Nanobody variants against an Enterococcus DUF1450 protein

The target was a DUF1450 domain-containing protein from Enterococcus. Its site comprised the N-terminus, a strand-and-loop segment, and the C-terminal helix and tail.

Target sequence: MKPLIEFCEQNLSRQGNILLEDEELKEKADFLITSCLSMCELCGQKLFVMVEGEVIIADTTAELLEKVKSAIREWDEF

Starting nanobody: ELQLVESGGGLVQAGGSLTVSCAASGRGFSNYNMGWSRQAPGKERELVAVITSYGRLYYADTVKGRFTISRDNAKNTLYLQMNSLKPEDTAMYYCAALRLYYEARKYWGQGTQVTVSG

Computed backbone of the complex, before any changes:
């Protein structure tokens, strides 16, 4: 039961490919890239993804990766 | 903080049906992803079903078509309807709640025993 991680295309361009290339995330989650997630207020201010519809927010890509890995590990232990 | 108490377990014959429930107390039940896991003696715990806070459903392959997870946010209650039960479904069934927003929070109940004979 792999959770879905959704990326906003515009926000993803600011993140780079670090999350998409992470081997743990690729193994434990499904990825969906969407052109717009209707999160315009966040898109200009923060980096973010959605994990099963819940927004995870960070100021740097390294912080975002760690938060998302933590969430995926908690999901895996569900 | 969320506290979870399972109920409805018991002894049932193979081919029978049973509903287990999980009553939640505390704040924010509707914001949690809810799930059922089970653990048989001598085995590792396995995920059975999940219903997300947004209504998406996930089932283990071993229970697809037989089990139905549901929730009632007005009553702060999670359900698992189990049909066509098999002896292999015998386990302690645990309710779990998981919220991922900001910092992940996860809570477990104490479990309710389901025993399938025959």
């Amino acid at each position: 039961m792999k959770p879905l991680i959704e990326f906003c295309e515009q926000n993803l361009s600011r993140q780079g490919n670090i999350l998409l290339e992470d081997e743990e995330l690729k193994e434990k989650a499904d990825f969906l890239i969407t052109s717009c997630l209707s999160m315009c207020e966040l898109c200009g201010q923060k980096l973010f993804v959605m994990v099963e519809g819940e927004v995870i927010i960070a100021d740097t890509t390294a912080e975002l990766l760690e938060k998302v890995k933590s969430a995926i590990r908690e999901w895996d232990e569900f | 903080e969320l506290q979870l108490v399972e109920s409805g377990g018991g002894l049932v014959q193979a081919g029978g049906s049973l509903t287990v429930s999980c009553a939640a107390s505390g704040r924010g039940f509707s914001n949690y992803n809810m799930g059922w896991s089970r653990q048989a003696p001598g085995k590792e715990r396995e995920l059975v079903a999940v219903i997300t806070s947004y209504g998406r459903l996930y089932y283990a392959d071993t229970v697809k078509g037989r089990f139905t997870i549901s929730r009632d946010n007005a009553k702060n209650t999670l359900y698992l309807q189990m049909n066509s039960l098999k002896p292999e479904d015998t386990a302690m069934y645990y309710c779990a709640a998981l919220r991922l927003y900001y910092e992940a929070r996860k809570y477990w109940g104490q479990g309710t025993q389901v025993t399938v004979s025959g």

All structures and effects on binding were computed, not measured, and may be mistaken. Numbering is sequential along each chain, and residues belong to the nanobody unless assigned to the target.

The first mutant was Tyr54Phe/Ala104Asn. Tyr54 in CDR2 had lain against target Glu52 and Gly53, hydrogen bonding to the latter's backbone, while Ala104 in CDR3 touched target Glu74. Predicted binding was stronger, and this mutant became the parent. Phe54 kept only the packing against Gly53, whereas Asn104 retained Glu74 and added a hydrogen bond to target Ser70. That link to the helix may have outweighed the lost hydroxyl.

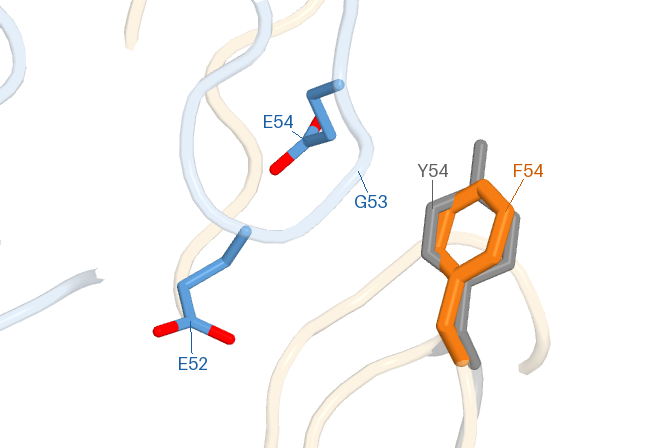
Tyr54Phe beside target Glu52, Gly53 and Glu54, with the old side chain gray, the new one orange and target residues blue. Only one of the repeated predictions is pictured each time, with dashes for its possible hydrogen bonds; a bond that most other predictions lack is treated as absent in the text.

Tyr58Glu/Asn104Ser replaced a CDR2 ring resting on target Met1 and the asparagine bonded to target Ser70. A large predicted loss followed, with no reliable model of the complex. Glutamate may have been repelled by nearby target Glu52, and serine may have been too short to reach Ser70.

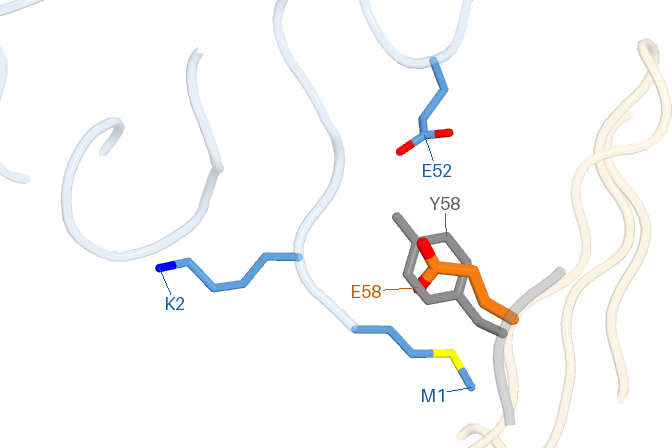
Tyr58Glu with target Met1, Lys2 and Glu52.

Asn33Arg/Ala96Met changed a CDR1 residue that hydrogen bonded to target Glu54 and touched Trp75, plus a CDR3 alanine against target Phe78. Predicted binding was much weaker. The new contacts were uncertain, but both long side chains could have crowded the target's aromatic rings.

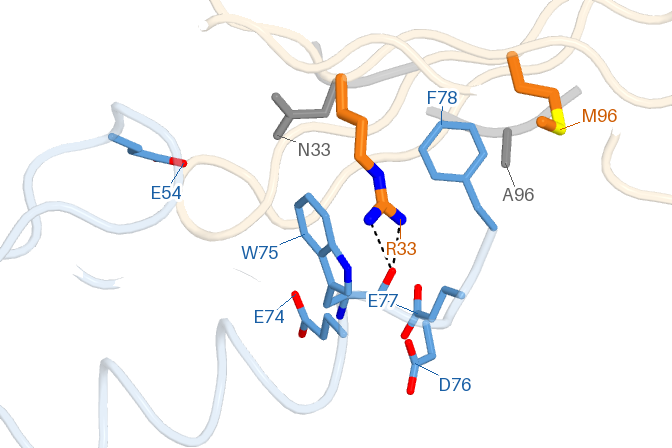
Asn33Arg/Ala96Met with target Glu54, Trp75, Phe78 and their neighbors.

In Met34Leu/Val50Tyr, the original CDR1 methionine had only grazed target Phe78, while the CDR2 valine nestled against target Met1, Trp75 and Phe78. The predicted loss was large, and the binding geometry was unresolved. A tyrosine too bulky for the valine's hydrophobic niche was a plausible cause.

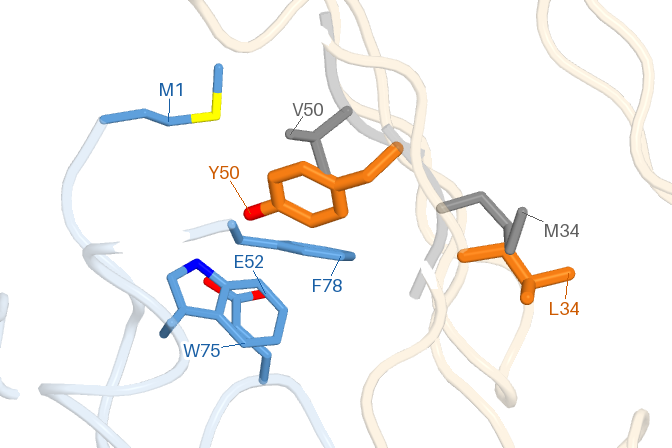
Met34Leu/Val50Tyr with target Met1, Glu52, Trp75 and Phe78.

Ala96Val/Tyr101Lys altered the alanine beside target Phe78 and a CDR3 residue whose backbone bonded to target Glu54. This mutant was predicted to bind more weakly and could not be placed reliably. A backbone bond can survive a change of side chain, so crowding by the branched valine seemed the likelier explanation.

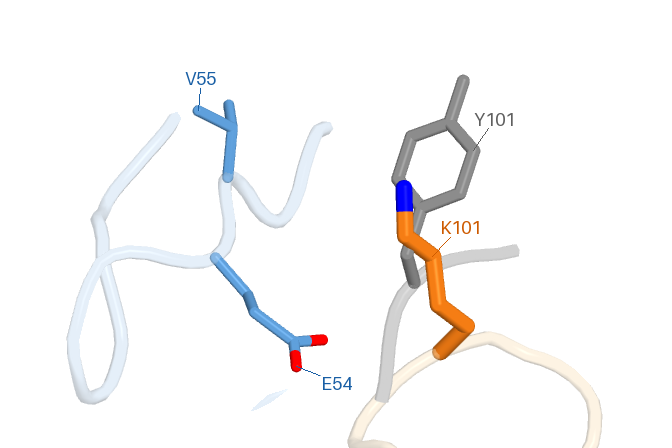
Tyr101Lys with target Glu54 and Val55.

Asn33Arg/Tyr58Lys put positive charges where asparagine had met target Glu54 and Trp75, and tyrosine had met target Met1. Predicted binding fell sharply, leaving no dependable contacts to inspect. Although the site was acidic, complementary charge apparently could not replace the fit of the original pair.

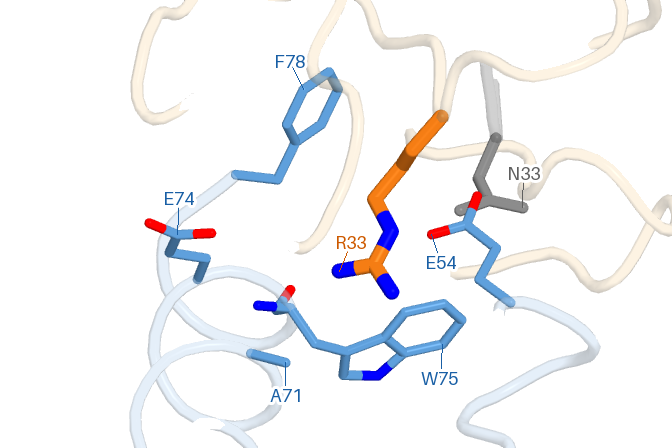
Asn33Arg with target Glu54, Ala71, Glu74, Trp75 and Phe78.

Gly35Met/Asn104His enlarged a CDR1 glycine at the edge of target Phe78 and the asparagine contacting target Ser70 and Glu74. The result was a large predicted loss without a well-defined complex. Methionine may have lacked room, and histidine may have missed the Ser70 bond.

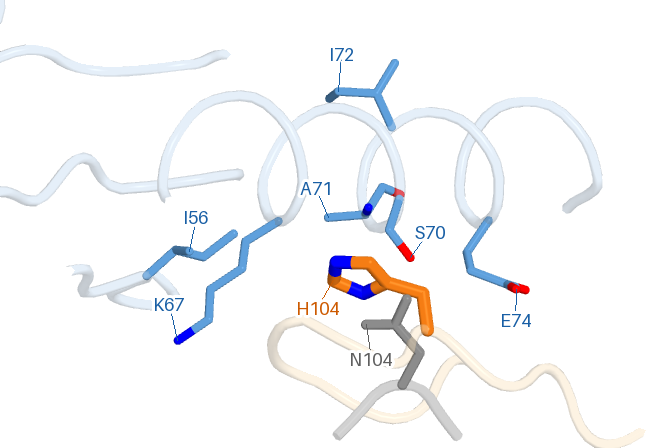
Asn104His, laid onto the parent's pose, with target helix residues including Ser70 and Glu74.

Ala96Tyr/Leu98Arg replaced CDR3 residues that both lay against target Phe78, the leucine also touching target Glu74 and Trp75. Binding was predicted to be far weaker. No trustworthy arrangement emerged, but added bulk and charge probably suited this largely nonpolar patch poorly.

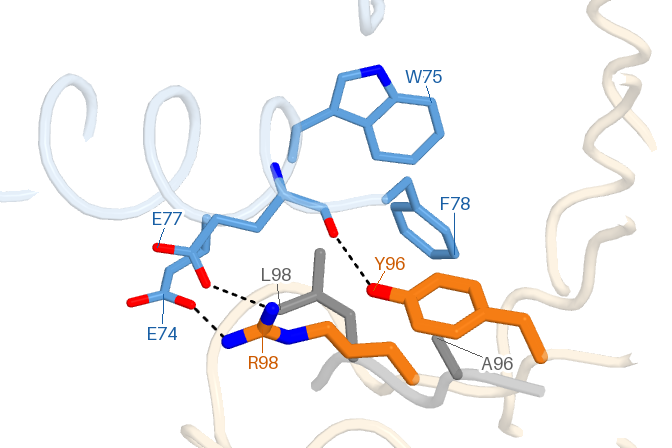
Ala96Tyr/Leu98Arg with target Glu74, Trp75, Glu77 and Phe78.

Asn31Ser/Arg99His involved a CDR1 residue with no persistent target contact and a CDR3 arginine that only brushed target Glu54. Predicted binding weakened, and the mutant's placement was uncertain. The parent's contacts did not explain the loss.

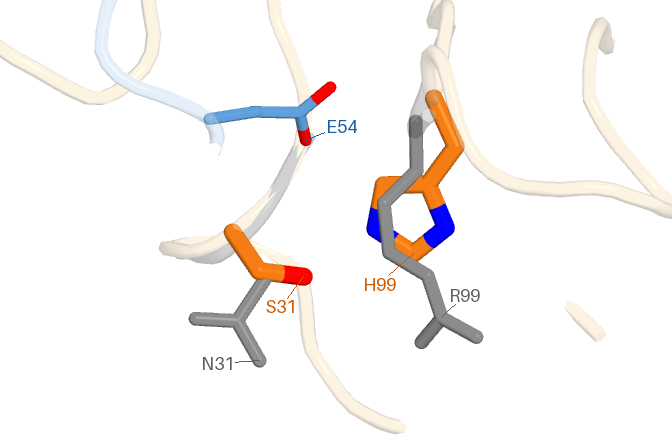
Asn31Ser/Arg99His with target Glu54.

Phe54Tyr/Asn104Pro restored the hydroxyl on the ring touching target Gly53 and replaced the asparagine bonded to target Ser70. The pair gave a predicted loss and no reliable structure. Proline cannot make that side-chain bond and restricts the backbone, either of which could have contributed.

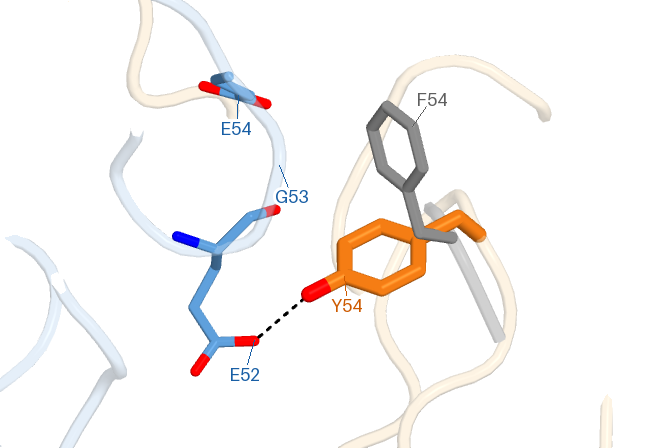
Phe54Tyr with target Glu52, Gly53 and Glu54.

Ser53Leu/Tyr101Lys changed a CDR2 serine lacking any lasting target contact and the tyrosine whose backbone bonded to target Glu54. Predicted binding was stronger, making this the new parent. Both new side chains lay against Glu54, while Asn33 and Ser37 regained contact with target Phe78, and Leu47 with target Met1. Added packing and a positive charge near the glutamate may both have helped. The gain also pointed to Ala96Val as the liability in the earlier mutant containing Lys101.

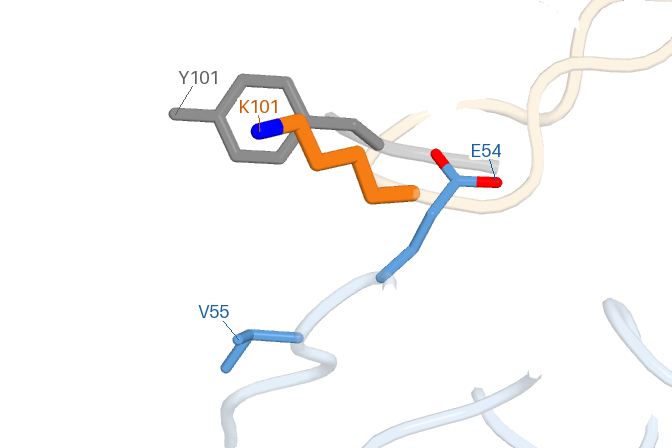
Tyr101Lys beside target Glu54 and Val55.

Arg56Tyr/Asn104Ser exchanged the CDR2 arginine salt-bridged to target Glu52 and the asparagine bonded to target Ser70. Predicted binding was much weaker, and the new contacts could not be assigned. Loss of the charge pair was a plausible cause, although Ser104 had now appeared in two large losses.

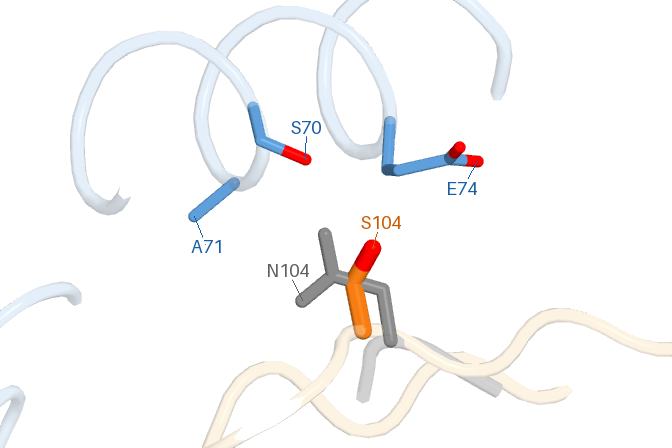
Asn104Ser with target Ser70, Ala71 and Glu74.

Asn33Phe/Leu100Phe introduced rings at positions hydrogen bonded to target Glu54. Leu100 in CDR3 had made its bond through the backbone, with its side chain among target Val51, Ala71 and Trp75. The predicted loss was large, with no settled geometry. Phenylalanine could not reproduce the asparagine's polar contact and may have overfilled the leucine's pocket.

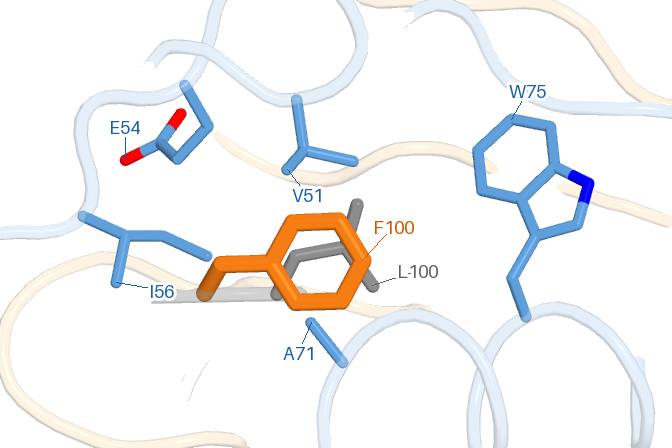
Leu100Phe with target Val51, Glu54, Ile56, Ala71 and Trp75.

Tyr58Trp/Tyr59Trp enlarged adjacent CDR2 rings. In this parent, Tyr58 touched target Met1, Glu52 and Trp75 and hydrogen bonded to Glu52, whereas Tyr59 scarcely reached Met1. Predicted binding was essentially unchanged, and the parent was kept. Trp58 retained only Met1, Trp59 had no stable partner, and contacts elsewhere with target Met1 and Phe78 disappeared. The contacts did not show why this was tolerated.

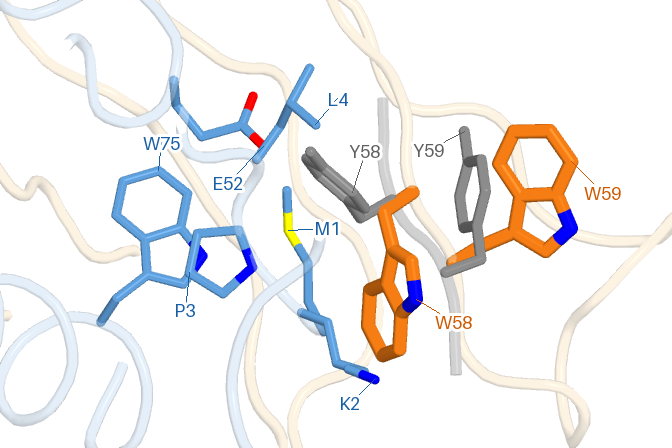
Tyr58Trp/Tyr59Trp with target Met1 to Leu4, Glu52 and Trp75.

Arg99Asn/Lys106Ser removed two positive charges from CDR3. Arg99 had marginal contact with target Glu54, while Lys106 formed a salt bridge with target Glu74 and bonded to the backbones of Glu74 and Glu77. Predicted binding was weaker. The nanobody shifted, Ser106 merely grazed target Ser38, and Asn99 had no consistent contact. Asn33 and Ser37 also lost their hydrogen bonds to the target, suggesting that the lysine had helped hold the nanobody in position.

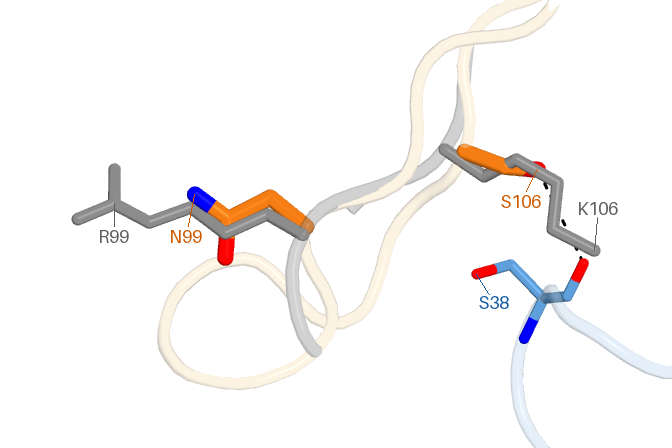
Arg99Asn/Lys106Ser with target Ser38, the parent laid onto the mutant's pose.

Leu53Phe/Tyr58Phe changed the leucine against target Glu54 and the tyrosine bonded to target Glu52. A predicted loss resulted. Phe53 touched target Gly53 and Glu54, while Phe58 still met target Met1 and Glu52 but lost Trp75 and the hydrogen bond. Because Trp58 had been tolerated without those contacts, the cost may have come from the ring at position 53 or the smaller aromatic at 58.

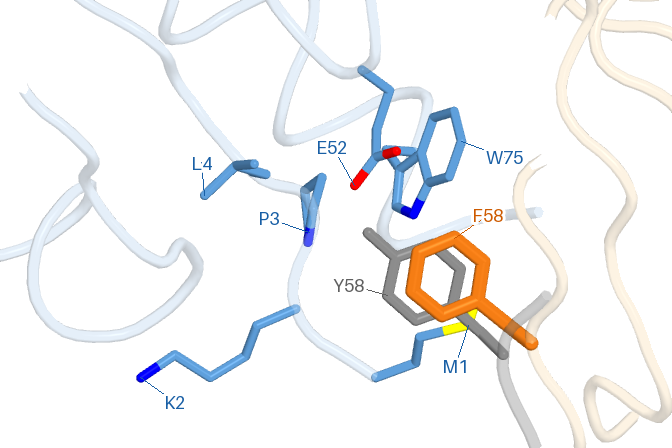
Tyr58Phe with target Met1 to Leu4, Glu52 and Trp75.

Glu103Pro/Lys106Arg replaced a CDR3 glutamate with no regular target partner and the lysine holding target Glu74 and Glu77. The predicted gain was large, and both mutations were kept. Arg106 preserved the lysine's interactions and also lay against Glu77, while Pro103 stayed off the target. Elsewhere, Thr52 reached target Trp75, Leu100 target Glu52, and Tyr102 target Lys67. Arginine's broad charged group may have suited the helix end, and proline may have stiffened the loop while removing a negative charge near an acidic site. Their contributions were not separated.

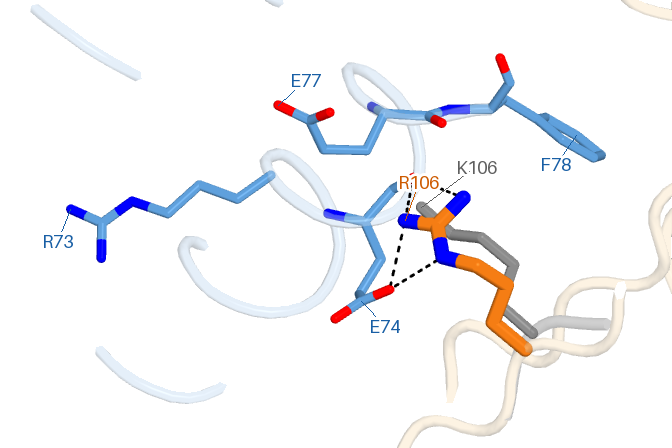
Lys106Arg with target Arg73, Glu74, Glu77 and Phe78.

This last mutant was the best overall, with far stronger predicted binding than the starting nanobody. It carried Ser53Leu/Tyr54Phe/Tyr101Lys/Glu103Pro/Ala104Asn/Lys106Arg.

Final nanobody: ELQLVESGGGLVQAGGSLTVSCAASGRGFSNYNMGWSRQAPGKERELVAVITLFGRLYYADTVKGRFTISRDNAKNTLYLQMNSLKPEDTAMYYCAALRLKYPNRRYWGQGTQVTVSG

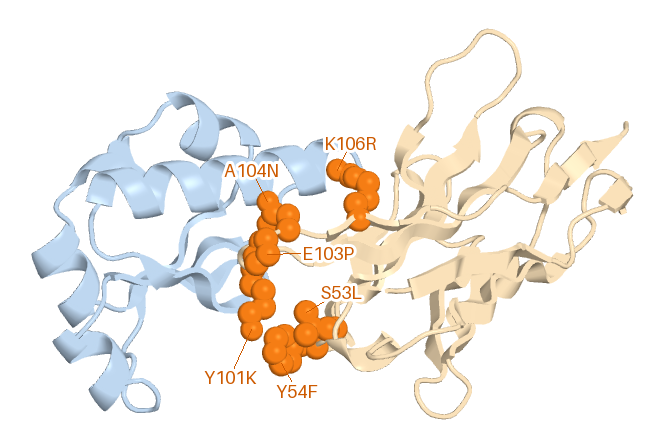
The final complex, with the target pale blue, the nanobody pale orange and side chains differing from the start as orange spheres.

Overall, the predictions favored a close nonpolar fit around target Trp75 and Phe78, supplied by Val50, Ala96, Leu98 and Leu100 with framework Leu47 and Trp108. Around this core, they favored hydrogen bonds to target Glu54 from Asn33 and the backbone at 100 and 101, an Arg56 salt bridge to target Glu52, and tyrosine or tryptophan at 58 against target Met1. Along the helix, they favored Asn104 at target Ser70 and a long positive side chain at 106, best as arginine together with Pro103. Leu53 and Lys101 were likewise favored as a pair. Since mutations always came in pairs, individual preferences remained inferences, but the predictions argued against extra bulk at 33, 35, 50, 96 and 100, charge at 58 or 98, and loss of the positive charge at 56 or 106.